# Fitting a helical minibinder to FAM72A

This site on FAM72A poses a problem of mixed chemistry. Aromatic and aliphatic side chains lie along its strands, interspersed with charged groups and bordered by proline-containing loops and short helices. A binder has to cover the greasy surface without stranding polar groups away from water.

The target sequence is: MSTNNCTFKDRCVSILCCKFCKQVLSSRGMKAVLLADTDIDLYSTDIPPTNTVDFIGRCYFTGIHKCKLKDIACLKCGNIVGYHVIVPCSSCLLSCNNGHFWMFHSQAVYGINRLDSTGVNFLLWGNLPETEECTDEEMLEISAEEYIR

The starting minibinder, 93 residues long, is: PDEEDIRIIERLLEELREKAEGDEDPREVMEELAERLRRLLEKGGYDLQIKAVIARLKSMIEDPEEFEEIRPIYFRMAINQISYLLRRLERRQ

Predicted starting complex, target first:
Amino acid sequence: MSTNNCTFKDRCVSILCCKFCKQVLSSRGMKAVLLADTDIDLYSTDIPPTNTVDFIGRCYFTGIHKCKLKDIACLKCGNIVGYHVIVPCSSCLLSCNNGHFWMFHSQAVYGINRLDSTGVNFLLWGNLPETEECTDEEMLEISAEEYIR
Amino acid sequence: PDEEDIRIIERLLEELREKAEGDEDPREVMEELAERLRRLLEKGGYDLQIKAVIARLKSMIEDPEEFEEIRPIYFRMAINQISYLLRRLERRQ
Repeated sequence: MSTNNCTFKDRCVSILCCKFCKQVLSSRGMKAVLLADTDIDLYSTDIPPTNTVDFIGRCYFTGIHKCKLKDIACLKCGNIVGYHVIVPCSSCLLSCNNGHFWMFHSQAVYGINRLDSTGVNFLLWGNLPETEECTDEEMLEISAEEYIR
Repeated sequence: PDEEDIRIIERLLEELREKAEGDEDPREVMEELAERLRRLLEKGGYDLQIKAVIARLKSMIEDPEEFEEIRPIYFRMAINQISYLLRRLERRQ
């Protein structure tokens, strides 16, 4: 697990695009590495990439860590672009270094760094506005207020 | 119908919490939750989020070994996702 949470807030936010058809897949991309093998680069996001990808195929296990994954495909061209972690295994509860569960293969997806409202600085994860969607971080953490209601 | 669906899912979520805390077998509640969430897919909106939750619930039912090792975390993930979905649906009322 990554214990260095301060580097996450300083990461650039990317628009993620399908390499095959250039369809925008997510506006909340982050460059990441797989915790099981830090030589593997990928992109990740923290909310479902709604309306741009869908699940494809059956759930499958990884060979070493036994995480249960399900592939996602670009809705425009049909190519597999990544996967979602359906069930994390206990030894790699977080699939990548930033705790995201939506992953995109660097062979299928590229990123373009976003600019902030000034138009001259890169948008950083620490400066993203709140979202109404359940982020992966929120999925793992429990608010006492949510349980009371 | 959306309001009734929401109330049924809220009741099932509370039953899931109680069974998780009491070490009771939650399988029947999880099956009913998955079915009610599938009905929401027919209405559109949040489709990928709902599909992910259904896949998690079905994995707990179908793969007992995975259920045993990650049971507390898996319940937390499912409960939090469904709670967020319900709040979004209630706000849109």

All structures here are computed predictions, and each outcome is an assessment of the modelled interface rather than a measurement. Each candidate is built on the best design so far, called the reference. Replacements are always in the binder.

## 1. Asp63His and Arg88Tyr

Loop residue Asp63 forms a salt bridge with target Lys68, and Arg88 in helix 5 forms another with target Glu133. Replacing both gives a poorer predicted binder. The pose shifts, His63 finds no steady partner, and Tyr88 rests against target Thr50. Losing the charge pairs is the likely cost.

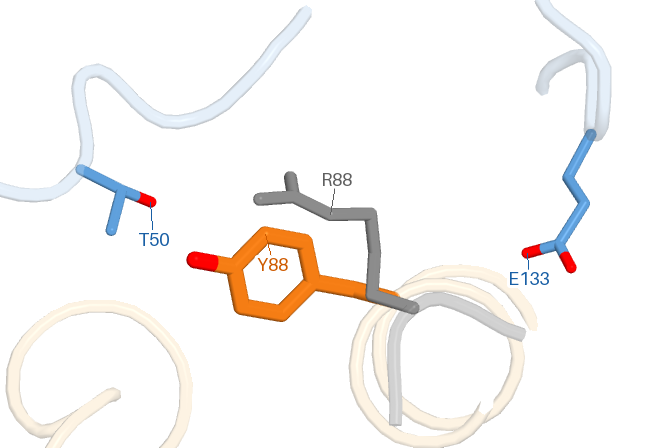
Arg88Tyr near target Thr50 and Glu133, with the old binder laid onto the new pose (old side chain gray, new orange, target residues blue). The close-ups each come from a single predicted structure, whose polar contacts are dashed; the text counts only contacts that most of the models share.

## 2. Leu48Ile and Ile70Phe

Leu48 in helix 3 sits against target Pro48, Pro49, Phe55 and Trp102, while loop residue Ile70 meets target Ser90. This candidate is less likely to bind, by the model. Ile48 trades the prolines for target Val53 and Asp54, and Phe70 adds target Leu94. In the shifted pose, binder Arg56 and Asn80 lose target Met139, which may outweigh those gains.

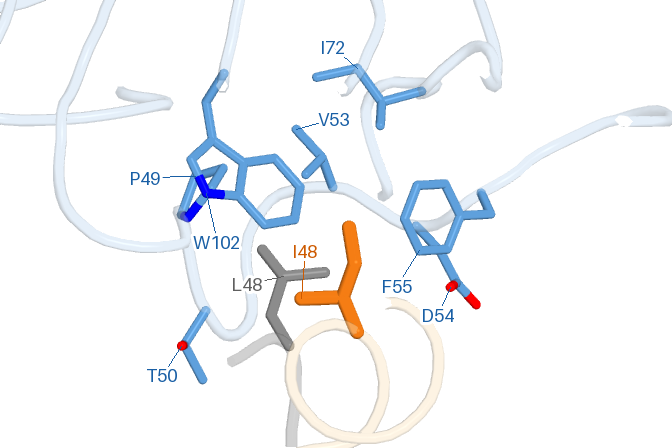
Leu48Ile among target Pro49, Val53, Asp54, Phe55 and Trp102.

## 3. Glu66Asp and Arg87Gln

Glu66 in helix 4 only grazes target Phe61 and Lys66, and Arg87 in helix 5 has no steady partner. The result is a poorer predicted binder. Neither new residue engages the target, but binder Arg88 loses its salt bridge to target Glu133, suggesting an indirect cost.

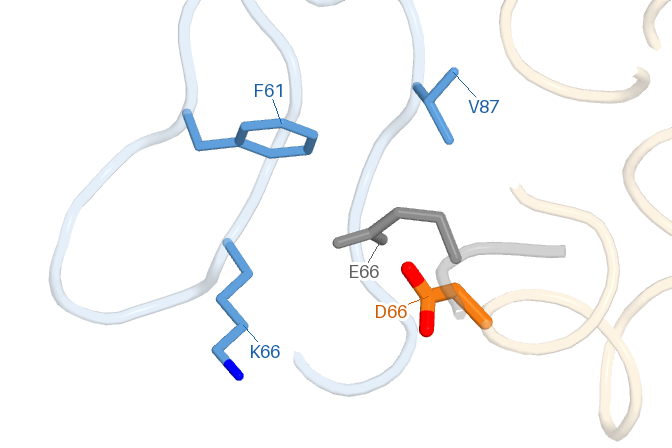
Glu66Asp with target Phe61, Lys66 and Val87.

## 4. Leu48Ile and Arg56Leu

Leu48, against the target's prolines and aromatic rings, now changes alongside Arg56. That helix 3 arginine hydrogen-bonds to target His84 and the backbone of Val85 and Ile86. The candidate is a better predicted binder and becomes the reference.

Ile48 contacts target Thr50, Val53, Asp54, Phe55 and Trp102, while Leu56 just brushes target Ile86 and Val87. The pose shifts, bringing binder Tyr84 onto target Ile47 and Pro48 and breaking the salt bridge from binder Asp63. Removing the long arginine may let the helices settle differently, but neither replacement is tested alone.

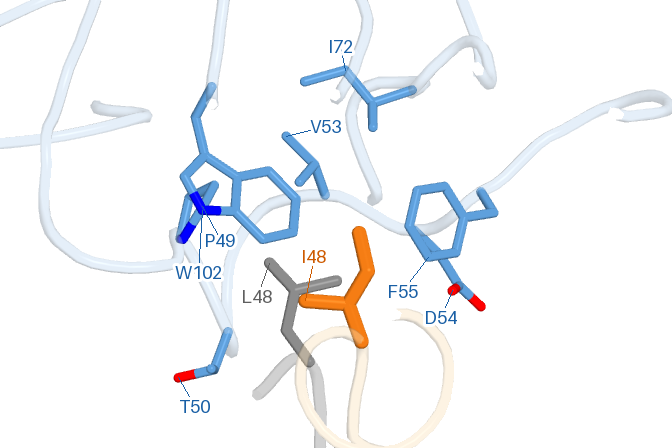
Leu48Ile with target Thr50, Val53, Asp54, Phe55 and Trp102.

## 5. Tyr74Val and Arg92Tyr

In helix 5, Tyr74 now hydrogen-bonds to the backbone of target Pro88 and Ser90 and leans on Leu93, while Arg92 skims target Asn51. By the model, this pair makes binding less likely. Val74 reaches only target Val87, Tyr92 has no lasting contact, and the pose moves. Reduced coverage around target Leu93 and Leu94 may contribute.

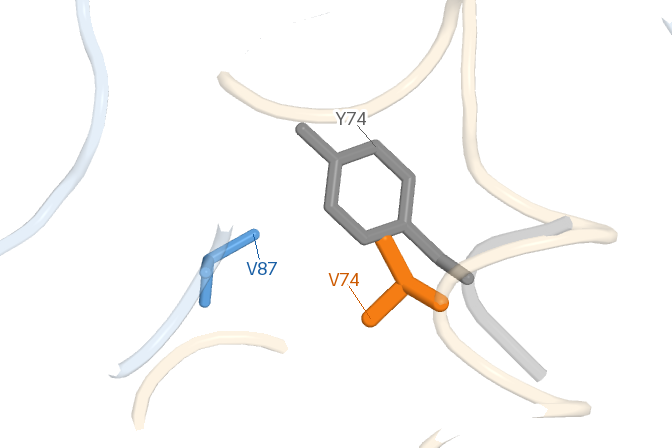
Tyr74Val beside target Val87, with the old binder laid onto the new pose.

## 6. Asp47Phe

Asp47 in helix 3 makes only glancing contact with target Thr50. Phenylalanine here gives a far poorer predicted binder. The ring finds no partner, binder Ile48 loses target Thr50, and binder Met77 loses target Phe101. These small changes hardly explain so large a drop. Perhaps the aspartate stabilizes the start of its own helix.

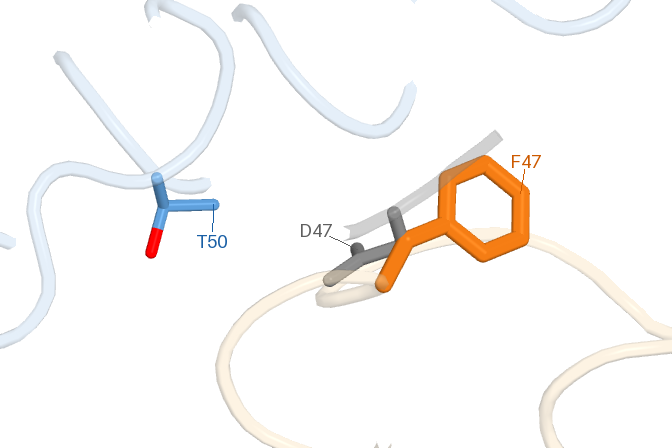
Asp47Phe near target Thr50.

## 7. Tyr74Asn and Arg76Trp

Tyr74 holds target Pro88, Ser90 and Leu93, whereas its helix 5 neighbour Arg76 has no steady contact. The model makes this candidate far less likely to bind. Asn74 scarcely reaches target Val87 and Pro88, and Trp76 stays unengaged. Lost nonpolar bulk at 74, an unpartnered aromatic at 76, or both could be responsible.

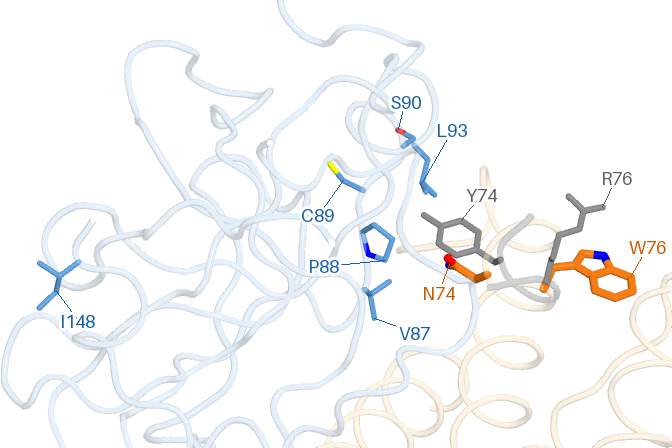
Tyr74Asn and Arg76Trp with target Val87, Pro88, Ser90, Leu93 and Ile148.

## 8. Gln49Glu

Gln49 in helix 3 lies against target Pro48. Its acidic counterpart yields a better predicted binder, which is carried forward. Glu49 keeps that contact and adds packing and a hydrogen bond with target Thr50. The carboxylate, similar in size to the amide but a stronger acceptor, probably suits the threonine.

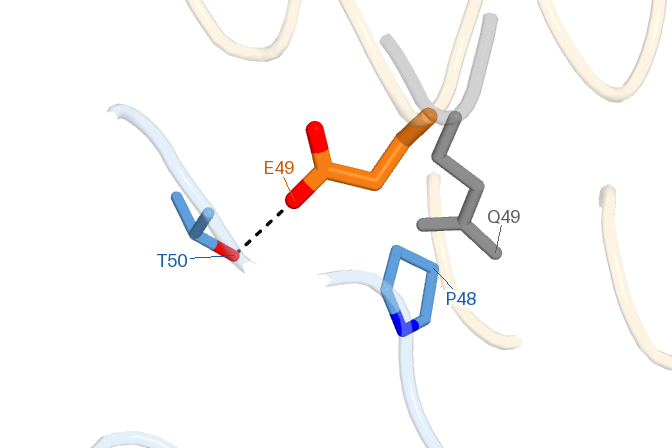
Gln49Glu beside target Pro48 and Thr50.

## 9. Glu69Asp and Tyr84Glu

Loop residue Glu69 lightly touches target Ser90, and Tyr84 in helix 5 covers target Ile47 and Pro48. This is a far poorer predicted binder. Neither new side chain keeps a steady contact. Uncovering the nonpolar patch seems the likelier cause, although the two effects are not separated.

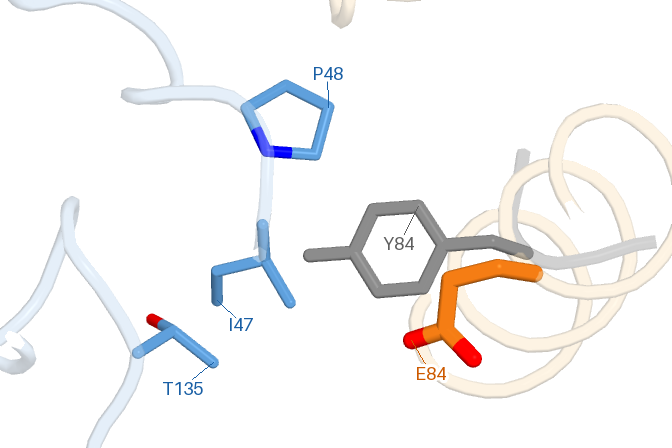
Tyr84Glu with target Ile47, Pro48 and Thr135.

## 10. Glu49Thr

Glu49 touches target Pro48 and hydrogen-bonds to target Thr50. With threonine, the design is much less likely to bind, by the model. Thr49 retains only the proline contact. It is presumably too short for the hydrogen bond, so with the glutamine comparison, both reach and acceptor chemistry appear to matter.

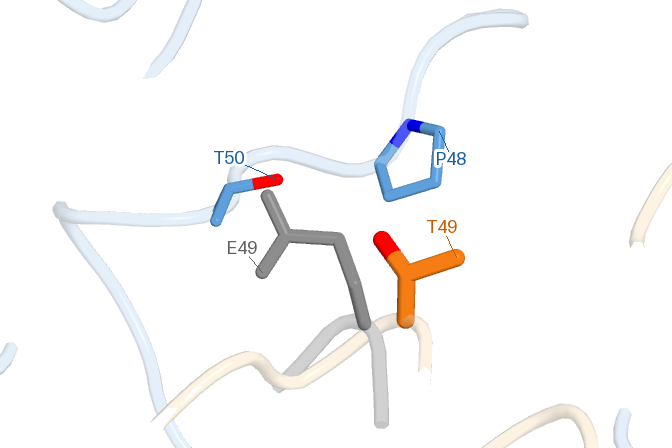
Glu49Thr beside target Pro48 and Thr50.

## 11. Ala55Leu and Asn80Arg

Ala55 in helix 3 touches target Ile86, and Asn80 in helix 5 currently lacks a partner. Together the replacements make a better predicted binder and a new reference. Leu55 spans target Phe55, Lys70 and Ile86, while Arg80 forms a salt bridge with target Glu133. Fuller packing and charge pairing are both plausible contributors.

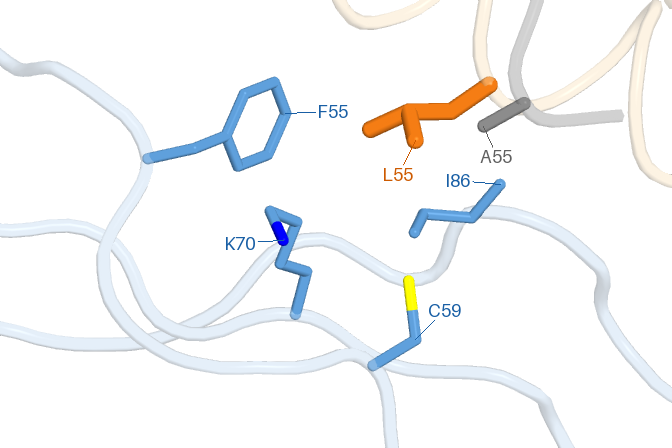
Ala55Leu among target Phe55, Cys59, Lys70 and Ile86.

## 12. Tyr74Ile

Tyr74 still hydrogen-bonds to the backbone of target Pro88 and Ser90 and contacts Leu93. The candidate is about as likely to bind, by the model, and the reference stays. Ile74 simply rests on target Pro88, suggesting that nonpolar packing can stand in for the hydrogen bonds.

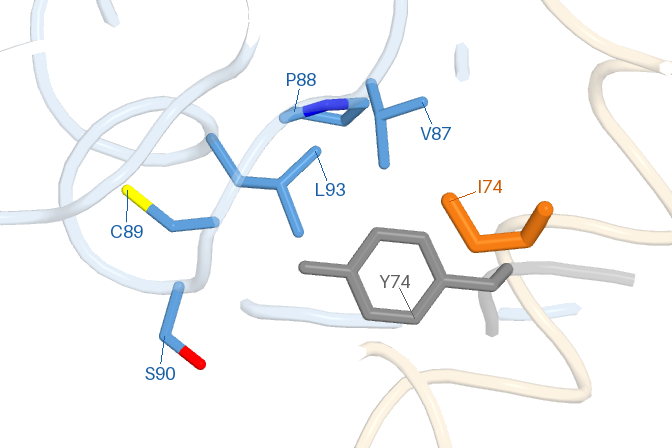
Tyr74Ile with target Val87, Pro88, Ser90 and Leu93.

## 13. Arg76Ser

Arg76 has no persistent target contact. Serine gives an equivalent predicted binder and is not retained. Ser76 is also unengaged, consistent with a peripheral position, and a new salt bridge from binder Arg88 to target Asp136 brings no evident net gain.

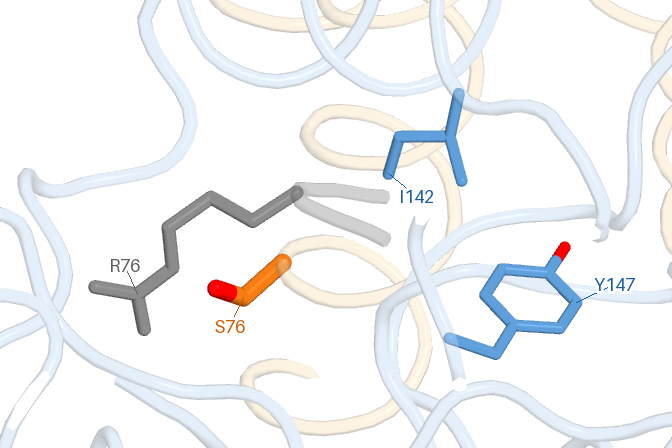
Arg76Ser near target Ile142 and Tyr147.

## 14. Leu56Trp

Leu56 sits just within reach of target Ile86 and Val87. Enlarging it produces a poorer predicted binder. Trp56 touches the same residues just as faintly, so the extra bulk apparently buys nothing. The contacts do not explain the decline itself.

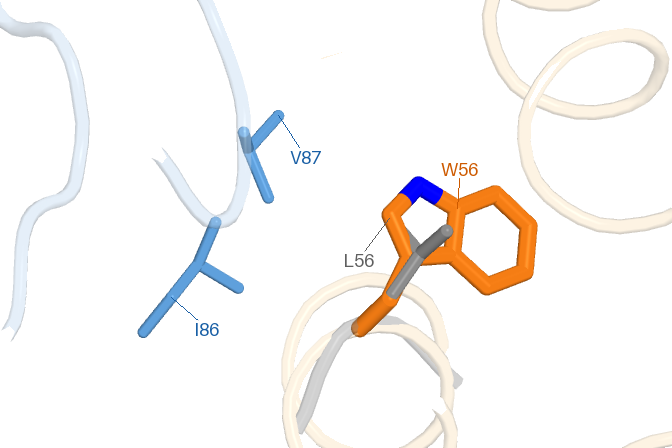
Leu56Trp beside target Ile86 and Val87.

## 15. Tyr46Ser and Tyr84Arg

Loop residue Tyr46 contacts target Thr50, and Tyr84 covers target Ile47 and Pro48. The modelled likelihood of binding is essentially unchanged, so the reference stands. Ser46 hydrogen-bonds to target Asp54, while Arg84 keeps the patch covered and pairs with target Glu133. These gains may be offset as binder Glu49 and Arg88 lose their hydrogen bonds to target Thr50.

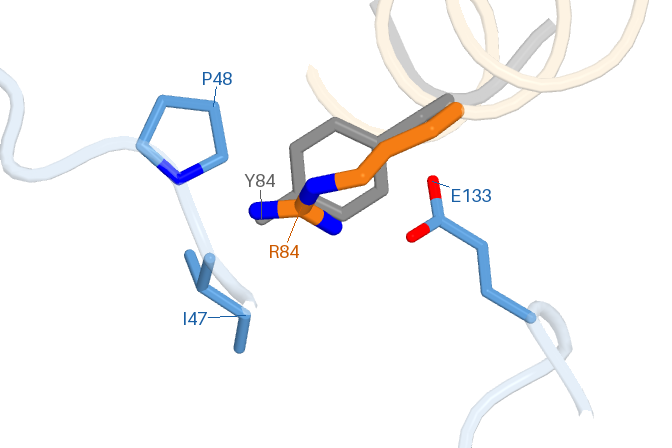
Tyr84Arg with target Ile47, Pro48 and Glu133.

## 16. Leu55Asn and Tyr74Phe

Leu55 spans target Phe55, Lys70 and Ile86, and Tyr74 engages target Pro88, Ser90 and Leu93. The outcome is a comparable predicted binder, which is not adopted. Asn55 keeps only target Ile86, and Phe74 has no steady contact. The pose shifts and binder Met60 meets target Val87, which may partly compensate, though the tolerance remains largely unexplained.

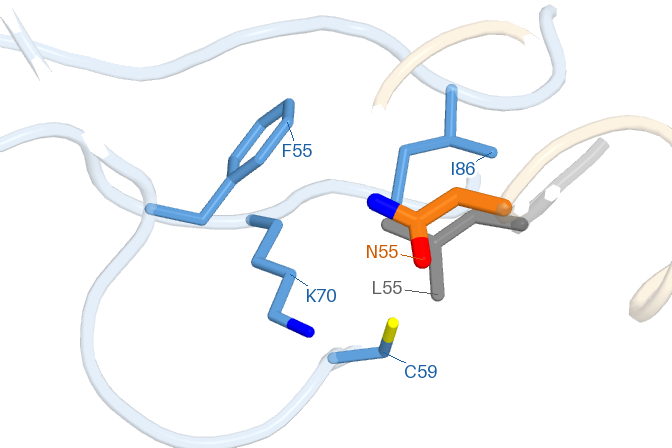
Leu55Asn among target Phe55, Cys59, Lys70 and Ile86.

## The resulting design

Candidate 11 is the best overall, carrying Leu48Ile, Gln49Glu, Ala55Leu, Arg56Leu and Asn80Arg. It is a far better predicted binder than the starting design, with a confidently modelled interface.

Its sequence is: PDEEDIRIIERLLEELREKAEGDEDPREVMEELAERLRRLLEKGGYDIEIKAVILLLKSMIEDPEEFEEIRPIYFRMAIRQISYLLRRLERRQ

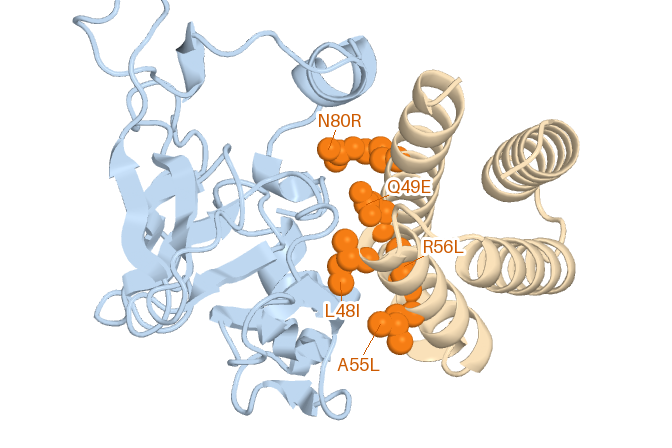
The whole complex, with the target pale blue, the binder pale orange and side chains that differ from the start as orange spheres.

## What this target wants

On binder helix 3, the predictions favor aliphatic side chains over the target's strands: Ile48 and Ala52 against target Phe55 and Trp102, and Leu55 extending to target Ile86. Ile48, Leu55 and Leu56 all arrive in paired replacements, so their individual worth is uncertain. The clearest single preference is glutamate at binder position 49, reaching target Thr50.

On helix 5, they favor a substantial side chain at 84 over target Ile47 and Pro48, either tyrosine or, in one paired test, arginine. Position 74 accepts tyrosine or isoleucine beside target Pro88. Binder Arg80 and Arg87 complement the acidic patch at target Glu132 and Glu133.

The predictions disfavor phenylalanine at binder position 47, threonine at 49 and tryptophan at 56. Paired replacements also warn against glutamate at 84 and valine or asparagine at 74. Added bulk appears useful only where it reaches a matching surface.